Engineer: The target is 8-oxo-dGTP diphosphatase from a Bdellovibrionales bacterium: MTKVVAGIIWNDDGQILIGKRGPQQGHLAGKWEFPGGKVESGETPEQALSREITEEIGIAINELAAFEELTWAYSGHPIHLIALSAKWAGGEPQALEHDELVWVLPELLSLYDFAPADWGLVFSLDPHYQITAQEKSSPSPEPHS

The starting antibody Fv, numbered sequentially along its heavy (HC) and light (LC) chains, is: VH: EVQLEQSGAELMKPGASVKISCKATGYIDPRFIIEWIKQRPGHSLEWIGEIQLGSGKTYYNEKVKGKVTFTADASSNTAYMQLSSLTSEDSAVYYCARSRRASLYWGQGTTLTVSS VL: DIELTQSPATLSVTPGDSVSLSCRASQSIRNNLHWYQQKSHESPRLLIKYVMFLMSGIPSRFSGSGSGTDFTLSINSVETEDFGVYFCQQTYGKPSTFGGGTKLDIK

Here is the predicted structure of the unmutated complex.
Amino acid sequence: MTKVVAGIIWNDDGQILIGKRGPQQGHLAGKWEFPGGKVESGETPEQALSREITEEIGIAINELAAFEELTWAYSGHPIHLIALSAKWAGGEPQALEHDELVWVLPELLSLYDFAPADWGLVFSLDPHYQITAQEKSSPSPEPHS
Amino acid sequence: EVQLEQSGAELMKPGASVKISCKATGYIDPRFIIEWIKQRPGHSLEWIGEIQLGSGKTYYNEKVKGKVTFTADASSNTAYMQLSSLTSEDSAVYYCARSRRASLYWGQGTTLTVSS
Amino acid sequence: DIELTQSPATLSVTPGDSVSLSCRASQSIRNNLHWYQQKSHESPRLLIKYVMFLMSGIPSRFSGSGSGTDFTLSINSVETEDFGVYFCQQTYGKPSTFGGGTKLDIK
Repeated sequence: MTKVVAGIIWNDDGQILIGKRGPQQGHLAGKWEFPGGKVESGETPEQALSREITEEIGIAINELAAFEELTWAYSGHPIHLIALSAKWAGGEPQALEHDELVWVLPELLSLYDFAPADWGLVFSLDPHYQITAQEKSSPSPEPHS
Repeated sequence: EVQLEQSGAELMKPGASVKISCKATGYIDPRFIIEWIKQRPGHSLEWIGEIQLGSGKTYYNEKVKGKVTFTADASSNTAYMQLSSLTSEDSAVYYCARSRRASLYWGQGTTLTVSS
Repeated sequence: DIELTQSPATLSVTPGDSVSLSCRASQSIRNNLHWYQQKSHESPRLLIKYVMFLMSGIPSRFSGSGSGTDFTLSINSVETEDFGVYFCQQTYGKPSTFGGGTKLDIK
């Protein structure tokens, strides 16, 4: 099973970075994805994500944390997708391997035609769950431990 | 990989209070949400609420308001659920689970028996 | 609270049969529907996230479909290890809720 890392990379405006796959991507060319790539031998997922983001986009990220794990077994080649959240920490995004990079609010992600495995991450980013909870409580509740 | 280990079974009298623990080990992040789920014999699963380990932020099912209190010790990665004023309706297996929305990692369950 | 109605309550099958288990939501939950299996004296095991994404280690004979209010868990060629109770869960709105379960019995 191929282990693939993907970044849920946030900017200060609450937007997430996504990229359009280039022509070299075969039948997935033109589909949108969360940036990342294969985890190489000896790498942690965090190391793989940092390396891929530097190679593909040329930005720094920090505050990496586990976000989501999914399996996609479509077409007989199973993928173990490991998604990490991260924060944009510096540099200007450059489309070094993607056709296009955009910052998108989570509620607008479903307007993009994602690669099949990446739809699981789009679904996991559905903001309704958190928005509904905030609307049912006070507008700015302080947590009490 | 994450493992959740819960405290052992409890036999309690009505009116008492009990505290159930859930210790997380393995790959741990202070943003982890630990949720608590009740299952009475022959019944479905009932979501009780959740706590974020690092912040201590909680959300409770309204149906358990006043019955349940969540706490967390971020230094030991342990979540706690305290049930107060126990009745026979509180007899159940209680699970903790690690959530991002759906729960991949579950504790082994803690059986609570409330008997007069 | 968002209500999930599972049907049938019990399903008795012979190994090799293919089956479908239904979960219906009282309102649209979009794709925020997950499936669990629970065997006697065990914790629930997550089978499928977000309608159709199989978890690692779950056999490919399991699949999920649907959106909005109607969801289906399908098992192609049931094996004896598949018996147990199946629950759906929504995570669209808090409180999260579970269906009443479908018990899969092997004849």

Analyst: All structures and outcomes here are model predictions, untested by experiment.

Engineer: Does leucine in place of HC Arg100, in CDR-H3, make this a weaker binder?

Analyst: No, predicted binding is about the same. Both side chains rest against target Phe67, suggesting that this contact needs no charge. The starting design remains the baseline.

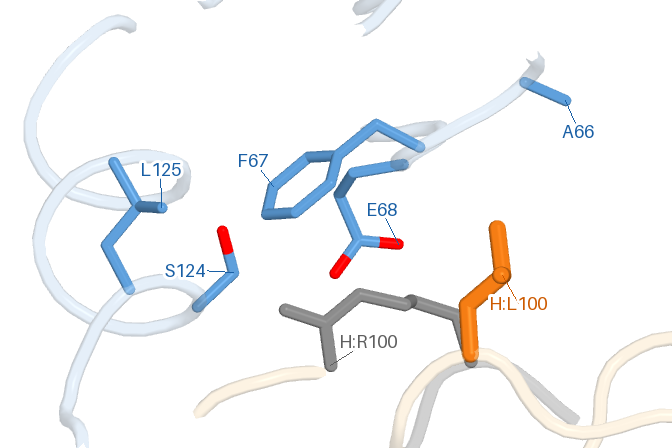
Leucine (orange) in place of HC Arg100 (gray), with target Phe67, Glu68 and Ser124 in blue. The close-ups each come from a single predicted structure, whose polar contacts are dashed; the text goes by what most predictions agree on, which may be fewer bonds.

Engineer: Could glutamate in place of LC Gly93, in CDR-L3, cost the binder some grip?

Analyst: No, the predicted grip tightens, and this becomes the baseline. Glycine grazes target Tyr129, and glutamate only brushes target His128 and Tyr129. The binder shifts and LC Tyr92 loses its backbone hydrogen bond to target His128, so the contacts don't explain the gain.

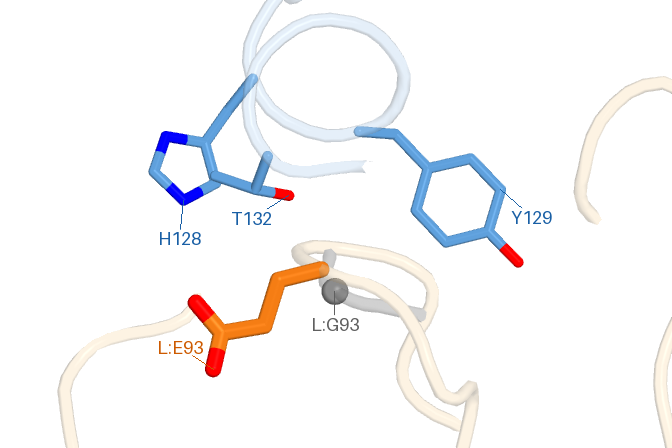
Glutamate in place of LC Gly93, with target His128, Tyr129 and Thr132.

Engineer: Does leucine in place of LC Met52, in CDR-L2, improve binding, or is it a liability?

Analyst: It's a predicted liability. Methionine skims target Phe123, whereas leucine makes a backbone hydrogen bond to target Tyr74. That may not repay the losses elsewhere, including hydrogen bonds from LC Tyr50 to target Glu68 and from LC Lys49 to the backbone of target Glu69.

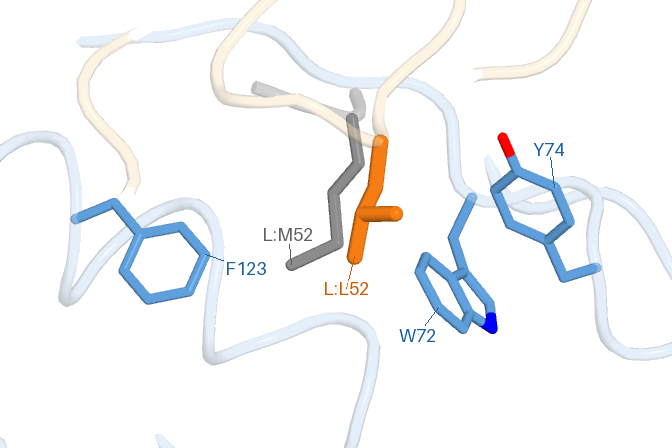
Leucine in place of LC Met52, with target Trp72, Tyr74 and Phe123.

Engineer: Does binding weaken with asparagine in place of HC Arg31, in CDR-H1, plus leucines in place of HC Arg100 and LC Met52?

Analyst: Yes, it's predicted to be weaker. In the baseline, HC Arg100 hydrogen-bonds to the backbone of target Phe67 and Ser124. Here neither new HC residue keeps a steady contact, and the binder shifts, with LC Leu52 against target Trp72 and Tyr74. HC Arg101 also leaves target Asp126 and Tyr129.

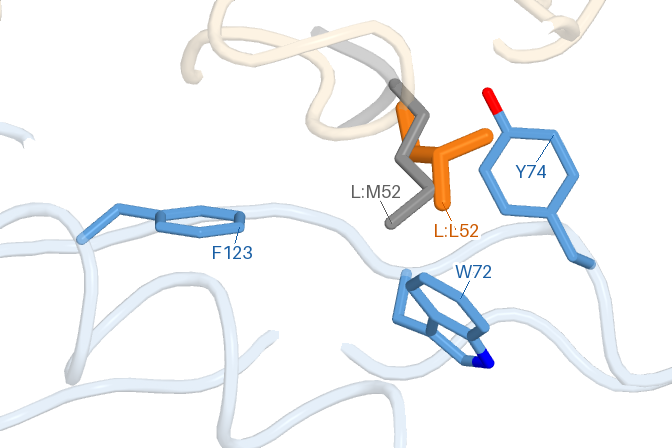
Leucine in place of LC Met52, with target Trp72, Tyr74 and Phe123.

Engineer: Could lysine in place of LC Asn32, in CDR-L1, loosen the grip?

Analyst: Yes, the predicted grip loosens sharply, with no reliable placement of the binder. Asparagine hydrogen-bonds to target Asp126. Lysine offers a complementary charge, but is perhaps too long for that spot.

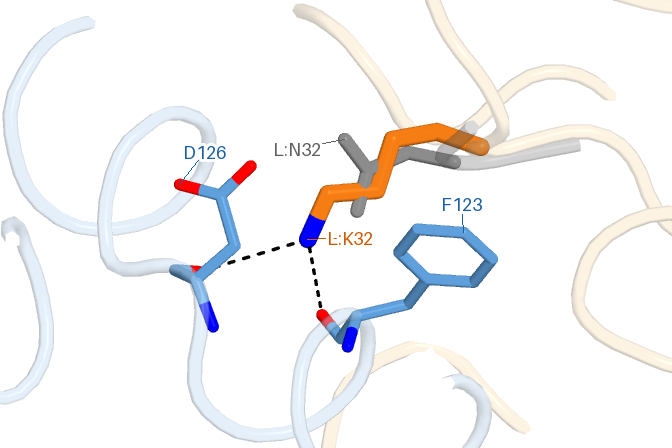
Lysine in place of LC Asn32, with target Phe123 and Asp126.

Engineer: Do leucines in place of just HC Arg100 and LC Met52 help, or are they a liability?

Analyst: They're a severe predicted liability, leaving the binding arrangement uncertain. Leucine's side chain cannot make arginine's hydrogen bonds to the target backbone, which may compound the cost of the LC replacement.

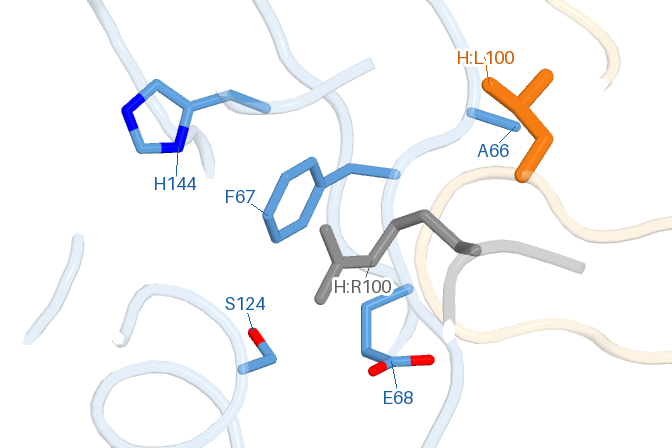
Leucine in place of HC Arg100, overlaid on the baseline pose, with target Phe67 and Ser124.

Engineer: Is the binder weaker with proline in place of HC Arg101, leucine in place of LC Phe53 and phenylalanine in place of LC Leu54?

Analyst: Yes, far weaker in the prediction, with no dependable pose. In the baseline, HC Arg101 holds target Asp126's backbone and Tyr129, while LC Leu54 only grazes target Thr71. LC Phe53 nestles among target Leu70, Trp72, Ala117, Trp119, Gly120 and Phe123. Losing its ring plausibly hurts, but this trial cannot apportion blame.

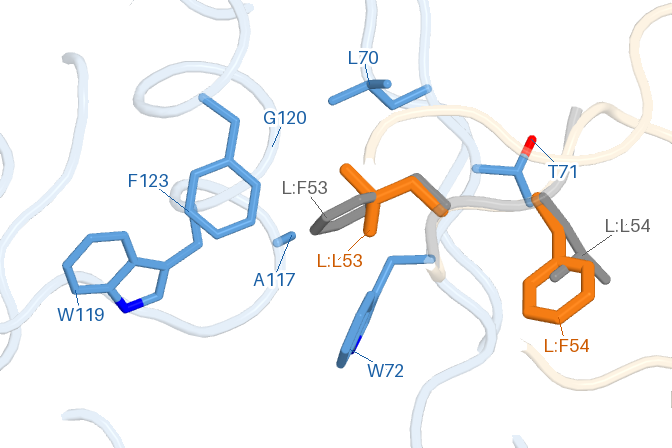
Leucine in place of LC Phe53 and phenylalanine in place of LC Leu54, overlaid on the baseline pose, with target Trp72, Trp119 and Phe123.

Engineer: Could asparagine in place of HC Arg31, with leucine in place of HC Arg100, cost some grip?

Analyst: No, the modelled grip tightens, and both join the baseline. In a shifted pose, HC Asn31 settles against target Ala65, which arginine only brushed, and HC Leu100 lies along target Phe67, Glu68 and Glu69. HC Tyr27 gains a hydrogen bond to target Glu46. The smaller side chains may let the loops sit closer, a benefit absent when LC Leu52 accompanies just this pair.

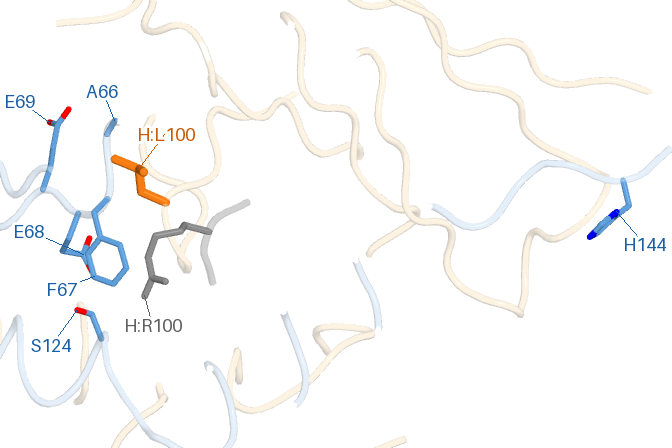
Leucine in place of HC Arg100, with target Phe67, Glu68 and Glu69.

Engineer: Is tryptophan in place of LC Tyr50, in CDR-L2, an improvement or a liability?

Analyst: It's a large predicted liability. Tryptophan still meets target Phe123 and Ser124, but loses tyrosine's hydrogen bond to target Glu68 and its contact with Leu70. The binder moves and CDR-H1 contacts go, so the bulkier ring, lacking a hydroxyl, probably fits poorly.

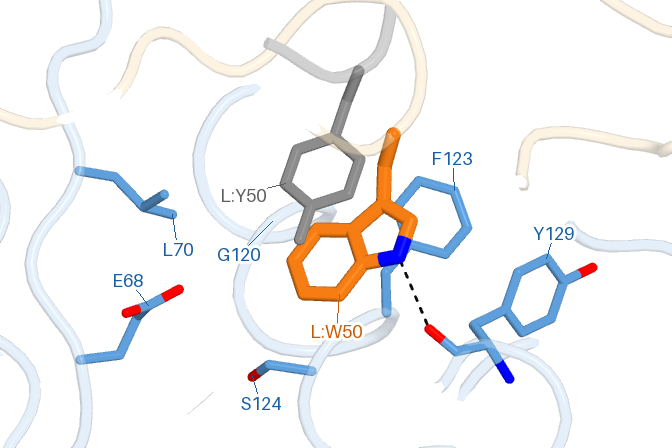
Tryptophan in place of LC Tyr50, with target Glu68, Leu70, Phe123 and Ser124.

Engineer: Does tyrosine in place of LC Asn31, in CDR-L1, weaken binding?

Analyst: Yes, computed binding is weaker. Either residue lies against target Phe123. Elsewhere some contacts form, while HC contacts with target Ala65, Tyr129 and Lys136 disappear, possibly an unfavorable trade for accommodating the ring.

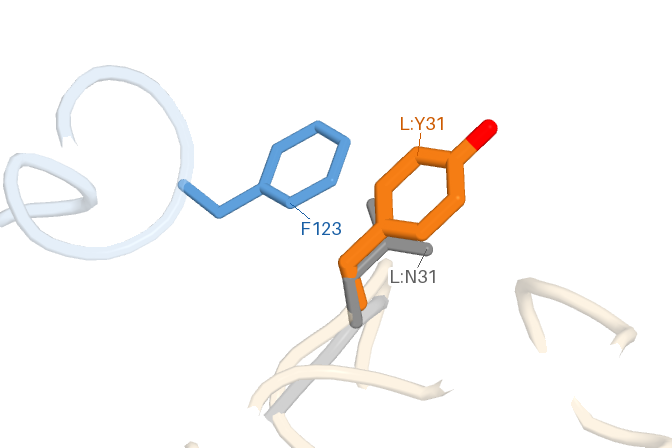
Tyrosine in place of LC Asn31, with target Phe123.

Engineer: Could asparagine in place of HC Leu100, with phenylalanine in place of LC Tyr92, cost some grip?

Analyst: Yes, the predicted grip loosens. Either LC ring sits against target His128. Asparagine trades leucine's broad packing for a hydrogen bond to target Phe67's backbone, and the shifted binder loses CDR-H1 contacts with target Ala65 and Ala66. Lost packing may be responsible, though neither replacement is isolated.

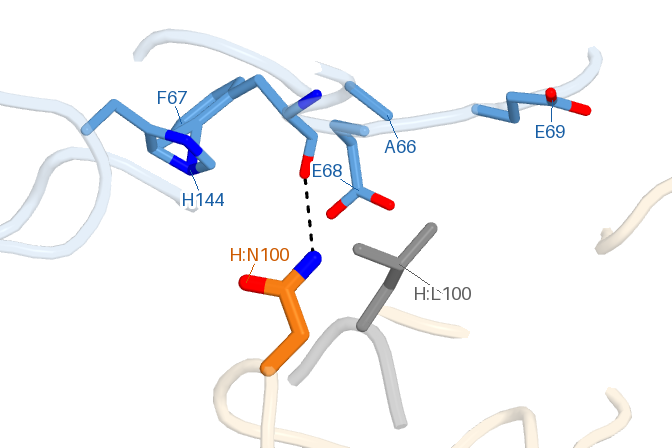
Asparagine in place of HC Leu100, with target Phe67, Glu68 and Glu69.

Engineer: Does aspartate in place of LC Glu93 improve binding, or is it a liability?

Analyst: It's a liability in the model. Glutamate hydrogen-bonds to target His128 in this baseline, but so does the shorter aspartate, leaving the drop unexplained.

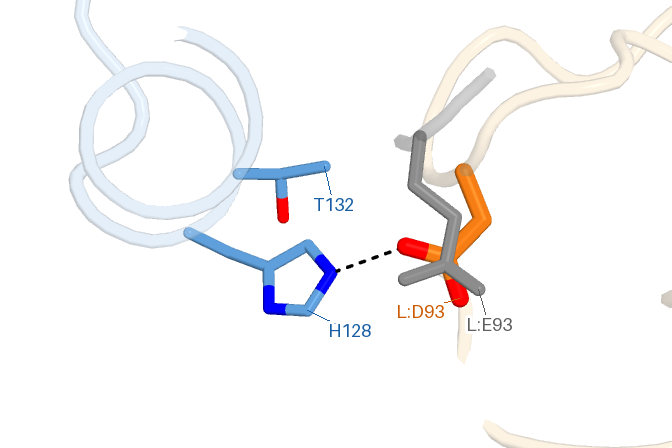
Aspartate in place of LC Glu93, with target His128 and Thr132.

Engineer: Does binding weaken with lysine in place of HC Pro30, proline in place of HC Ser103 and leucine in place of LC Met52?

Analyst: No, it's predicted to strengthen, and all three enter the baseline. Where proline had no stable contact, HC Lys30 forms a salt bridge with target Glu63 and leans on Ala65. HC position 103 has no lasting contact either way, and LC Leu52 gives up target Phe123 to skim Trp72. The salt bridge is a plausible cause, but no trial separates it out.

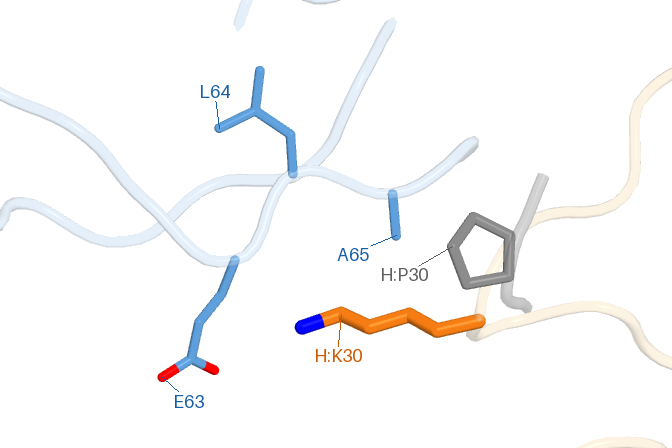
Lysine in place of HC Pro30, with target Glu63, Leu64 and Ala65.

Engineer: Could leucine in place of LC Arg30, in CDR-L1, loosen the grip?

Analyst: Yes, the predicted grip loosens greatly, and no trustworthy pose emerges. Arginine forms a salt bridge with target Asp126, so the nonpolar leucine probably removes an anchor.

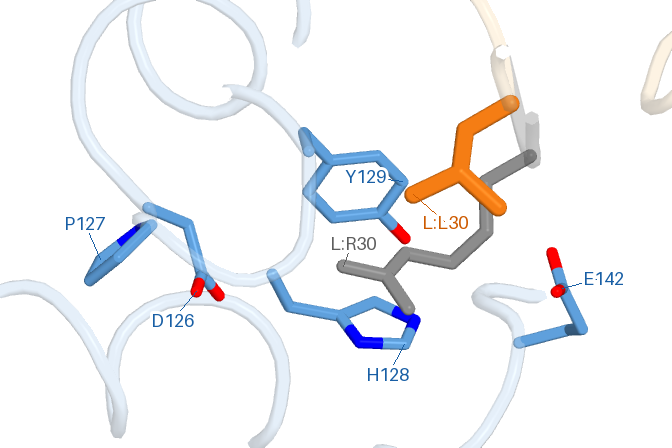
Leucine in place of LC Arg30, with target Asp126, Pro127 and His128.

Engineer: Which design is best overall?

Analyst: The one carrying HC Lys30, Asn31, Leu100 and Pro103 with LC Leu52 and Glu93. It is predicted to bind far better than the start, through a confidently modelled interface: VH: EVQLEQSGAELMKPGASVKISCKATGYIDKNFIIEWIKQRPGHSLEWIGEIQLGSGKTYYNEKVKGKVTFTADASSNTAYMQLSSLTSEDSAVYYCARSLRAPLYWGQGTTLTVSS VL: DIELTQSPATLSVTPGDSVSLSCRASQSIRNNLHWYQQKSHESPRLLIKYVLFLMSGIPSRFSGSGSGTDFTLSINSVETEDFGVYFCQQTYEKPSTFGGGTKLDIK

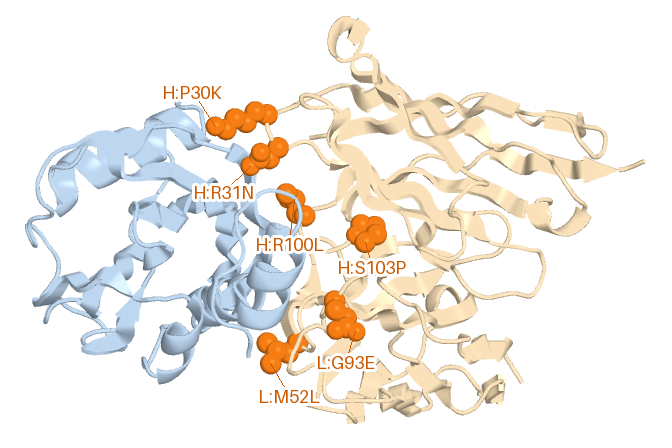
The final complex, with the target pale blue, the binder pale orange and the replaced side chains as orange spheres.

Engineer: What does this target want from a binder?

Analyst: The predictions favor LC Arg30 and Asn32 as charged and polar partners for target Asp126, and LC Lys49 and Tyr50 for target Glu68. They keep aromatic LC Phe53 in the hydrophobic patch around target Trp72, Trp119 and Phe123, and prefer glutamate at LC 93, beside target His128. Along target Glu63 to Glu69, they favor positive HC Lys30, compact HC Asn31 and nonpolar HC Leu100 in combination, with HC Arg101 reaching target Ser124 and Tyr129.

They argue against disturbing the partners of target Asp126, bulkier side chains at LC 31 or 50, shortening LC Glu93, and introducing LC Leu52 on its own.